Mutations in an antibody Fv against the non-covalent complex between Ubc9 and Sumo1

The target was the non-covalent complex between Ubc9 and Sumo1 from Neocallimastigaceae, represented by a sequence that may be just one domain of it: MATIRIHVIGGDGIEIVVTMNRALPLKQLMDIYIEKTGNDKGKTRFLFEGQRLSPKQTPNELGMEDDETISVVVEQSGGH

The starting Fv, with VH and VL each numbered sequentially along the chain shown, was: VH: QITLKESGPTLVKPTQTLTLTCTFSGFSVSASDFNASWIRQPPGKALEWLASIYSKDRKVYNPSLKSRLTVTKDTSKNQVVLTMTNMDPVDTATYYCARMSYRIFNYWGQGTLVTVSS VL: DIQMTQSPSSLSTSVGDRVTITCRASQDIDDFLAWYQQKPGKAPKLLIYDATILYSGVASRFSGSGSGTDFTFTISSLQPEDVATYFCQQTDTYLYTFGQGTKLEIK

Predicted structure:
Amino acid sequence: MATIRIHVIGGDGIEIVVTMNRALPLKQLMDIYIEKTGNDKGKTRFLFEGQRLSPKQTPNELGMEDDETISVVVEQSGGH
Amino acid sequence: QITLKESGPTLVKPTQTLTLTCTFSGFSVSASDFNASWIRQPPGKALEWLASIYSKDRKVYNPSLKSRLTVTKDTSKNQVVLTMTNMDPVDTATYYCARMSYRIFNYWGQGTLVTVSS
Amino acid sequence: DIQMTQSPSSLSTSVGDRVTITCRASQDIDDFLAWYQQKPGKAPKLLIYDATILYSGVASRFSGSGSGTDFTFTISSLQPEDVATYFCQQTDTYLYTFGQGTKLEIK
Repeated sequence: MATIRIHVIGGDGIEIVVTMNRALPLKQLMDIYIEKTGNDKGKTRFLFEGQRLSPKQTPNELGMEDDETISVVVEQSGGH
Repeated sequence: QITLKESGPTLVKPTQTLTLTCTFSGFSVSASDFNASWIRQPPGKALEWLASIYSKDRKVYNPSLKSRLTVTKDTSKNQVVLTMTNMDPVDTATYYCARMSYRIFNYWGQGTLVTVSS
Repeated sequence: DIQMTQSPSSLSTSVGDRVTITCRASQDIDDFLAWYQQKPGKAPKLLIYDATILYSGVASRFSGSGSGTDFTFTISSLQPEDVATYFCQQTDTYLYTFGQGTKLEIK
């Protein structure tokens, strides 16, 4: 159980699959998705089972299993 | 339309096991985005998160209470059940069930006061 | 555990006044902070999430600011129906922790 495969899916139609160490922070997964999509880091939110994820949280702490999905939404703020 | 309601005993003796039930209306506990949490509040004190249960029976517990807590789901009754063993007077609190959507706890039951005393 | 410390513990003020309540986290929690209102005998009601974002249906006189460790909750003009206890919650870790609350009264 050293690694986990996670699907990251945004409403913009972009999907990536990330394999990461399940004991490490999700920050690396978030950085990979933002880099690939060019999304605004400050406006991009990652959700798991109805919860906004912190980049400090780990798959282990969340009880995630292989092939689970993280959803991505882009916050629409008054800055547009 | 989503409502949650706690039910169970209001008085428990020290060392007994508490069982509380949360009944969902307007939402299925079998939904793929299901989650529920148990949170308590001693009279006049801060809220304390106890446990959460997610879809596919994934469960997370407050580490300080983990050995005393069990959370389960009964899909036939559309319910979530909390069991807390070895009750003590310091466990006297209002017990809430809650659901998180998108960001934080935005659906709460009315709460049920549980008093632990001889 | 991330400790959440609120100040003041209680506050008594007049209708129409500006109310300010602060919350400090024992470590950097970015913007992972929510504010709740709780009236006696009732469940908490969410007001602000992600430190600054007003929850749907919440009156515009409520606002939040801050990031990192220091957060502020403001009522721009106190109304009679705002008598309640207000508290913060961090959501940066899976072990959610809550402030002990600020009891707001009208004198």

Every structure and effect reported here came from a computer model's view of the interface, not from measurement.

Design 1. VH Arg58→Ser was flagged as a possible neutral change in predicted affinity. The arginine, in CDR-H2, had formed a salt bridge with target Glu49 and rested against target Gly63, whereas serine made no lasting contact. The contacts did not explain why this loss was tolerated. The starting Fv remained the parent sequence, the best so far and the basis for the next mutation.

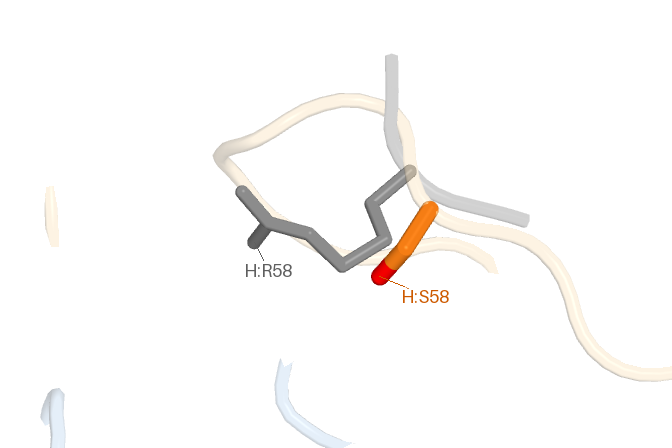
VH Arg58→Ser, with the old binder laid onto the new pose, the old side chain gray and the new one orange; target residues, blue in close-ups, are too distant to be drawn here. Dashes in these pictures mark polar contacts in a single prediction; the discussion ignores those that don't recur across predictions.

Design 2. VL Phe32→Trp was predicted to weaken binding greatly. This CDR-L1 phenylalanine had lain across target Arg52, Leu53, Ser54 and Pro55. With tryptophan, the complex could not be modelled reliably, so there were no new contacts to compare. The larger ring may not have fitted against this stretch of loop.

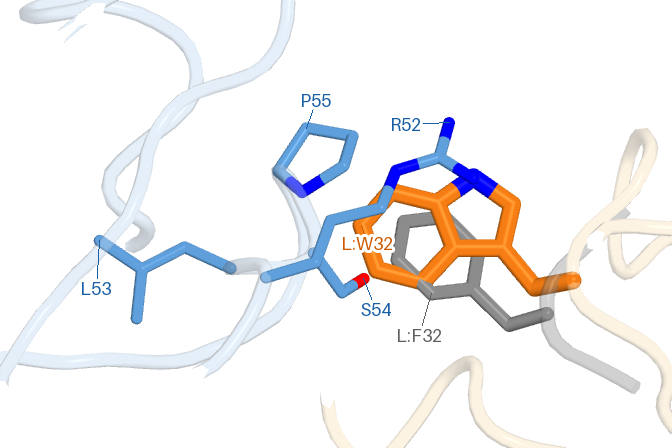
VL Phe32→Trp, with target Arg52, Leu53, Ser54 and Pro55.

Design 3. For VL Tyr94→Arg, the predicted binding outlook was strongly positive. The tyrosine, in CDR-L3, had only grazed target Glu61. Arginine made a salt bridge with target Glu49, hydrogen-bonded to the backbone of target Phe48 and packed against target Leu62. Elsewhere, VH Arg58 gained packing against target Phe48 and Glu49, while VL Asp92 lost some contact with target Ser54 and Lys56. A long, positive side chain probably suited this site because it could reach both an acid and a backbone carbonyl. This design became the parent sequence.

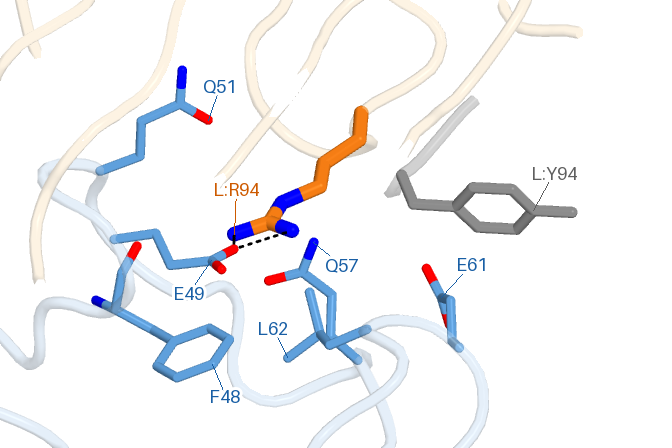
VL Tyr94→Arg, with target residues including Phe48, Glu49, Glu61 and Leu62.

Design 4. VH Arg58→Gly gave a much worse predicted binder. In the new parent sequence, the arginine formed salt bridges with target Glu49 and Glu68, hydrogen-bonded to the backbone of target Gly63, and packed against target Phe48, Glu49 and Gly63. Glycine kept none of this. Since serine had been tolerated earlier, the arginine may have mattered more once its contacts had widened, although glycine's flexibility could also have unsettled the loop.

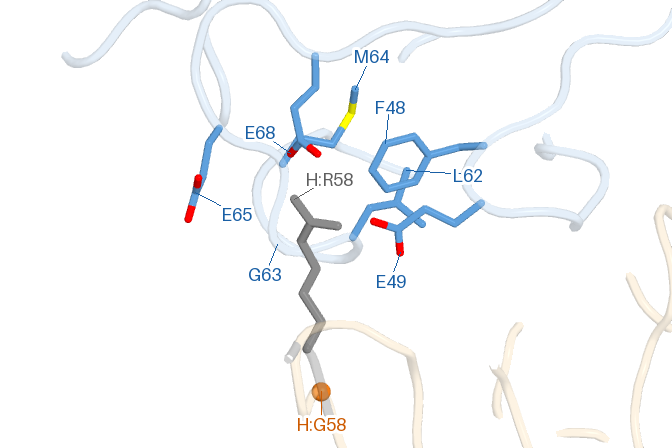
VH Arg58→Gly, with target residues including Phe48, Glu49, Gly63 and Glu68.

Design 5. The VH Arg58→Lys variant was predicted to be affinity-lowering. Lysine kept the salt bridge to target Glu49 and the packing against target Gly63, but its backbone partner for hydrogen bonding was target Leu62 instead of Gly63, and it no longer engaged target Glu68 or Phe48. A bridge gained between VL Asp31 and target Arg45 did not compensate. Charge alone seemed insufficient in this background, perhaps because arginine's broad guanidinium group can serve more partners at once.

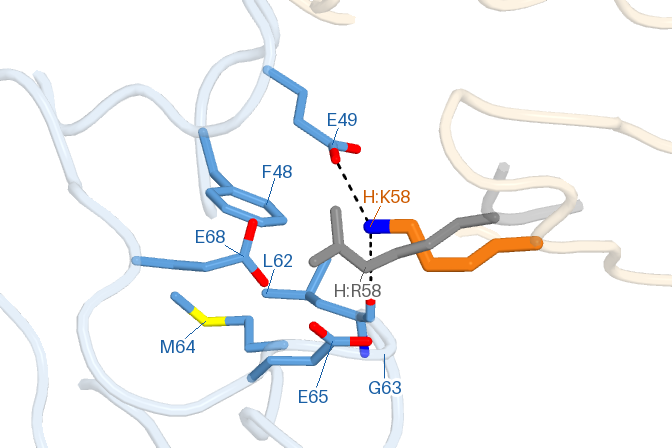
VH Arg58→Lys, with target residues including Phe48, Glu49, Leu62, Gly63 and Glu68.

Design 6. With VL Asp31→Tyr in place, modelled binding was far weaker than for the parent sequence. The CDR-L1 aspartate had formed a salt bridge with target Arg52. Tyrosine still hydrogen-bonded to that arginine and lay against it, but offered no opposing charge, which was the likely cost. Elsewhere, VL Ile53 lost its packing against target Glu75, and VL Arg94 gained a hydrogen bond to target Gln51.

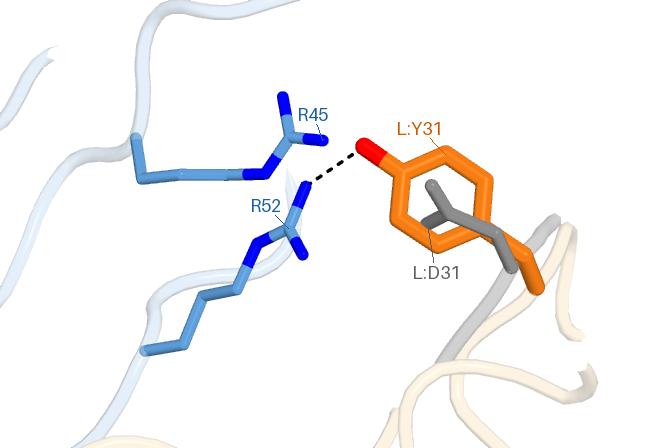
VL Asp31→Tyr, with target Arg45 and Arg52.

Design 7. VL Tyr49→Lys was flagged for a possible large loss of predicted affinity. This framework tyrosine had both packed against target Glu75 and hydrogen-bonded to it, and lysine replaced these contacts with a salt bridge. CDR-H3 gained hydrogen bonds to target Gln51 and Arg52, but VL Arg94 lost its hold on target Glu49 and Leu62. The new charge pair apparently could not make up for the missing ring and the disturbance elsewhere.

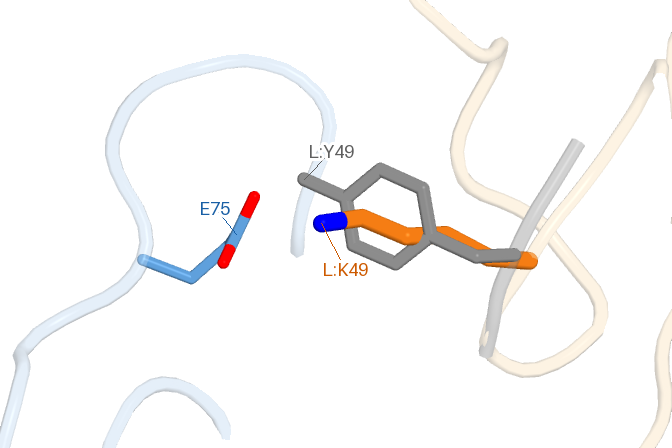
VL Tyr49→Lys, with target Glu75.

Design 8. VH Asn35→Ile weakened predicted binding sharply. The asparagine, in CDR-H1, had hydrogen-bonded to target Gln51 and to the backbone of target Glu49. Isoleucine, whose side chain cannot form such bonds, kept only the packing against target Gln51. The binder also shifted on the target, and VH Arg58 lost part of its network. A small polar residue here probably helped hold the target loop in register.

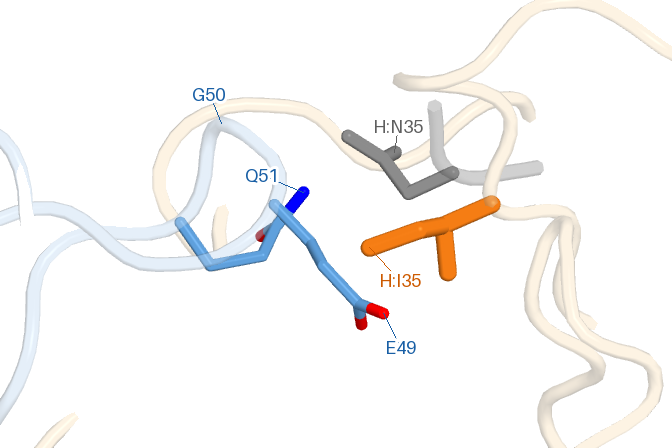
VH Asn35→Ile, with target Glu49, Gly50 and Gln51.

Design 9. For VL Tyr96→Phe, the computed binding outlook was positive. The CDR-L3 tyrosine had hydrogen-bonded to target Gln51, and phenylalanine packed against that residue instead. A hydroxyl must shed water to enter an interface, and this one's hydrogen bond may not have repaid that cost. The mutation joined VL Arg94 in the parent sequence.

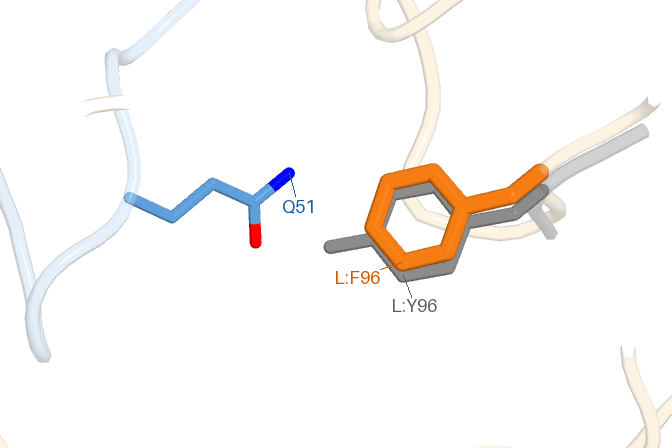
VL Tyr96→Phe, with target Gln51.

Design 10. VH Ile104→Gly gave a better predicted binder. Neither residue at this CDR-H3 position touched the target consistently, so direct contacts did not explain the gain. VH Asn35 picked up packing against target Gln51, suggesting that removing bulk may have let nearby loops settle. The mutation was carried forward in the parent sequence.

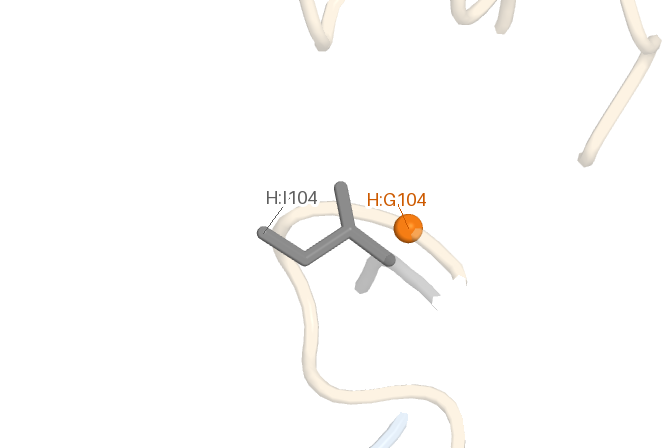
VH Ile104→Gly, with no target residue near enough to be drawn.

Design 11. The VL Tyr49→Arg variant was modelled as affinity-lowering. Like lysine, arginine exchanged the tyrosine's hydrogen bond and packing for a salt bridge with target Glu75. VL Ile53 also lost its contact with that glutamate. Together, the two substitutions suggested that a hydrogen-bonding aromatic ring suited this spot better than a flexible positive side chain.

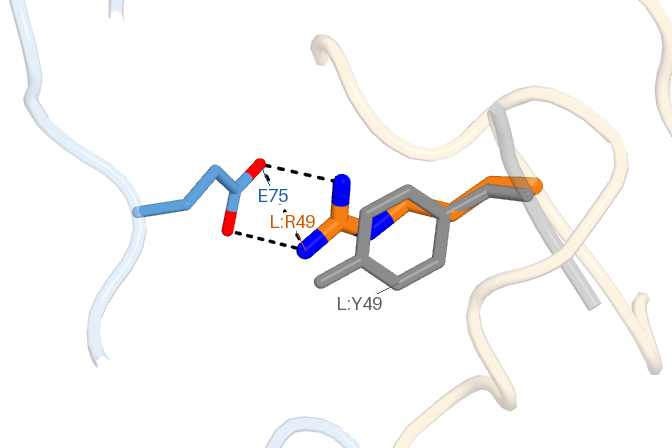
VL Tyr49→Arg, with target Glu75.

Design 12. With VH Tyr102→Pro in place, predicted binding was about the same as for the parent sequence. The CDR-H3 tyrosine had covered target Leu47, Arg52 and Val73 and shared a main-chain hydrogen bond with target Gly50. Proline lacked that bond and packed against target Leu47 and Gly50. A new salt bridge between VL Asp30 and target Lys56 may have offset the losses. The mutation was not kept.

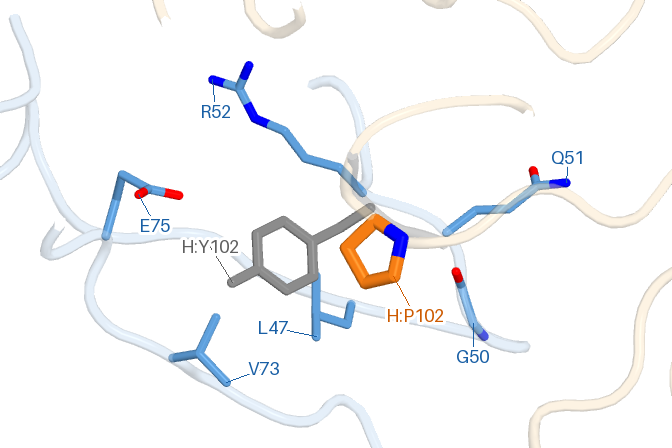
VH Tyr102→Pro, with target residues including Leu47, Gly50, Arg52 and Val73.

Design 13. VL Asp92→Gln was flagged as possibly making no difference to predicted affinity. In CDR-L3, a hydrogen bond to target Ser54 and a salt bridge with target Lys56 gave way to a bond from the glutamine's backbone to target Gln57. VL Asp28 and Asp30 now paired with target Lys56, so neighbouring acids seemed able to cover for the missing charge. The parent sequence stayed as it was.

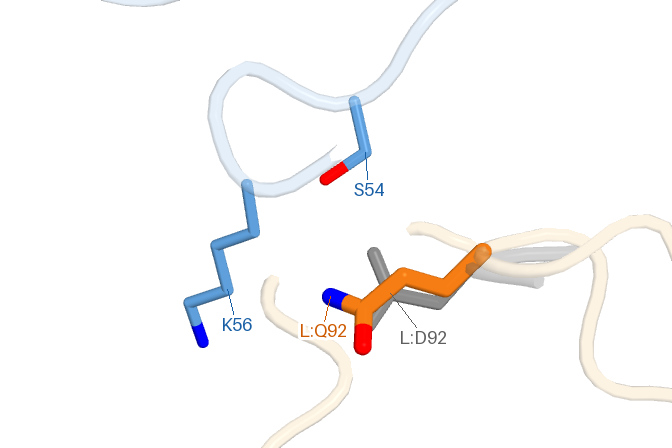
VL Asp92→Gln, with target Ser54 and Lys56.

Design 14. VH Ser32→Asn had no appreciable effect on computed binding. Both residues only brushed target Glu49 from CDR-H1, so this swap between small polar side chains probably had little to disturb or add. Serine was retained.

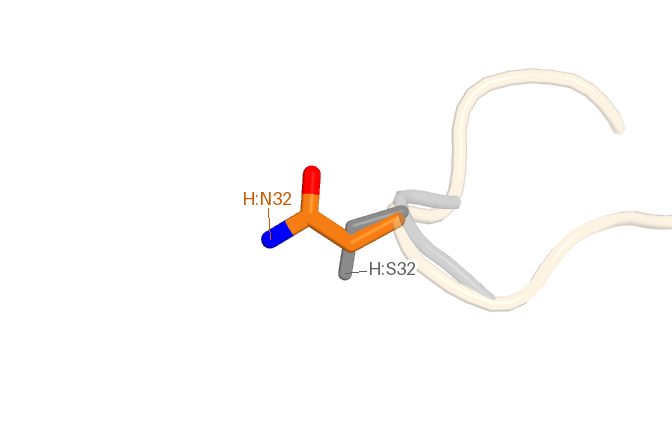
VH Ser32→Asn, with no target residue near enough to be drawn.

Design 15. For VH Asn35→Arg, the predicted binding outlook was strongly negative. Asparagine had bonded to the backbone of target Glu49 and packed against target Gln51, whereas arginine made both kinds of contact with target Gly50. Although VH Arg58 and Tyr102 gained contacts, VH Ser55 lost its hydrogen bonds and packing with target Glu49. As with isoleucine, the replacement seemed unable to reproduce asparagine's compact polar fit.

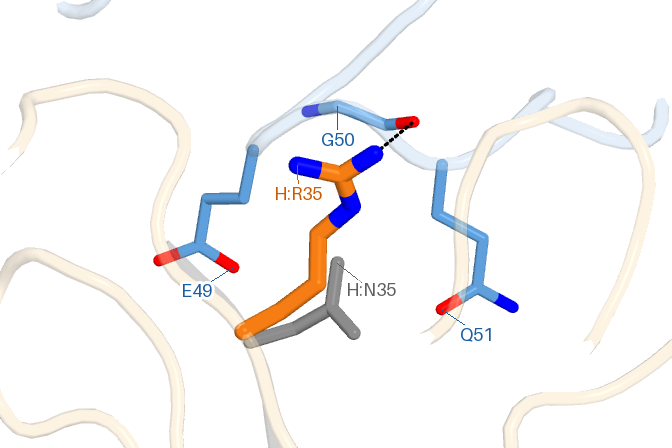
VH Asn35→Arg, with target Glu49, Gly50 and Gln51.

Design 16. VL Ile53→Asn brought essentially no change in predicted binding. The CDR-L2 isoleucine had rested against target Glu75, while asparagine only skimmed that residue, target Arg45 and the target's C-terminal tail. VH Arg103 gained a salt bridge with target Glu75, which may have balanced the lost packing. Isoleucine stayed in the parent sequence.

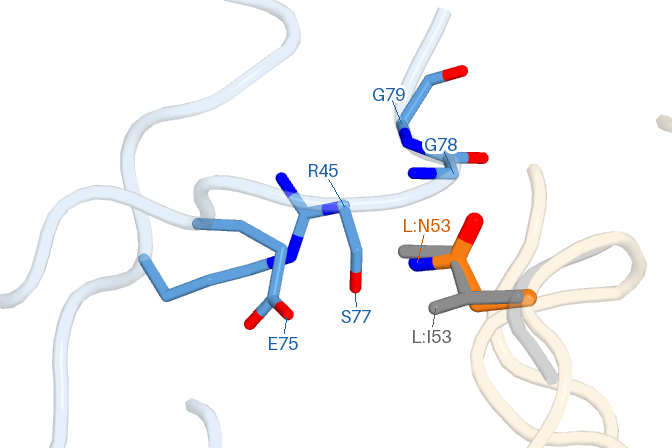
VL Ile53→Asn, with target Arg45, Glu75, Ser77, Gly78 and Gly79.

Design 17. The VL Phe32→Ile variant was predicted to be affinity-lowering. Isoleucine still touched target Arg52 and Ser54 but no longer reached target Leu53 or Pro55, and a salt bridge gained between VL Asp30 and target Lys56 did not make up the difference. Taken with the tryptophan result, this suggested that phenylalanine was broad enough to cover the loop without crowding it.

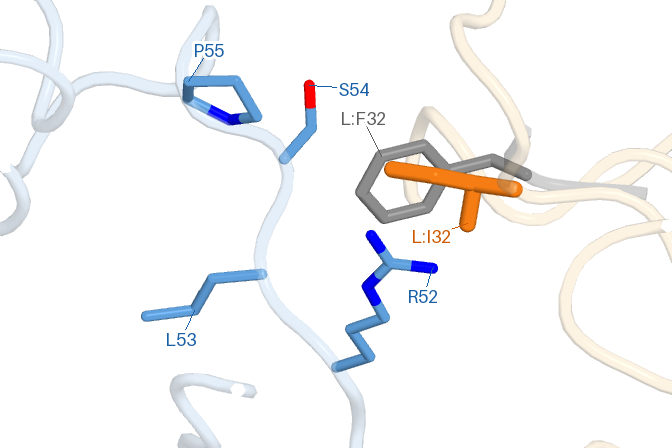
VL Phe32→Ile, with target Arg52, Leu53, Ser54 and Pro55.

The best overall was design 10, which combined VL Tyr94→Arg, VL Tyr96→Phe and VH Ile104→Gly. Its interface was modelled with confidence, and it was predicted to bind far better than the starting Fv. Its sequence was: VH: QITLKESGPTLVKPTQTLTLTCTFSGFSVSASDFNASWIRQPPGKALEWLASIYSKDRKVYNPSLKSRLTVTKDTSKNQVVLTMTNMDPVDTATYYCARMSYRGFNYWGQGTLVTVSS VL: DIQMTQSPSSLSTSVGDRVTITCRASQDIDDFLAWYQQKPGKAPKLLIYDATILYSGVASRFSGSGSGTDFTFTISSLQPEDVATYFCQQTDTRLFTFGQGTKLEIK

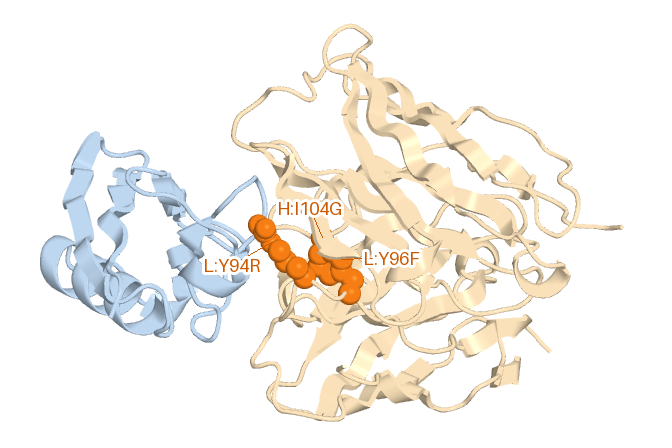
The whole final complex, with the target pale blue, the binder pale orange and the side chains that differ from the start as orange spheres.

The predictions favored a binder that held the target loop from Phe48 to Lys56 and matched the charges around it. On the acidic side, they favored arginines at VL 94 and VH 58, both pairing with target Glu49 and the latter also reaching target Glu68. On the basic side, they favored aspartate at VL 31 against target Arg52. VL Asp50 also bridged to target Arg45 and Arg52, and VH Tyr54 and Ser55 contacted target Glu49, although these positions were never varied.

Shape appeared to matter alongside charge. The preferred residues were a compact asparagine at VH 35 for the backbone of target Glu49, phenylalanine at VL 96 against target Gln51, phenylalanine at VL 32 across target Arg52 to Pro55, and tyrosine at VL 49 against target Glu75. Glycine was favored at VH 104 without any steady contact, while VH 32, VH 102, VL 53 and VL 92 each tolerated the one substitution tried.

The predictions argued against replacing VH Arg58 once VL Arg94 was present, trading the acid at VL 31 for a neutral ring, putting a hydrophobic or long side chain at VH 35, and enlarging or shrinking VL Phe32. They also disfavored a positive residue at VL 49, even though it formed a salt bridge with the target.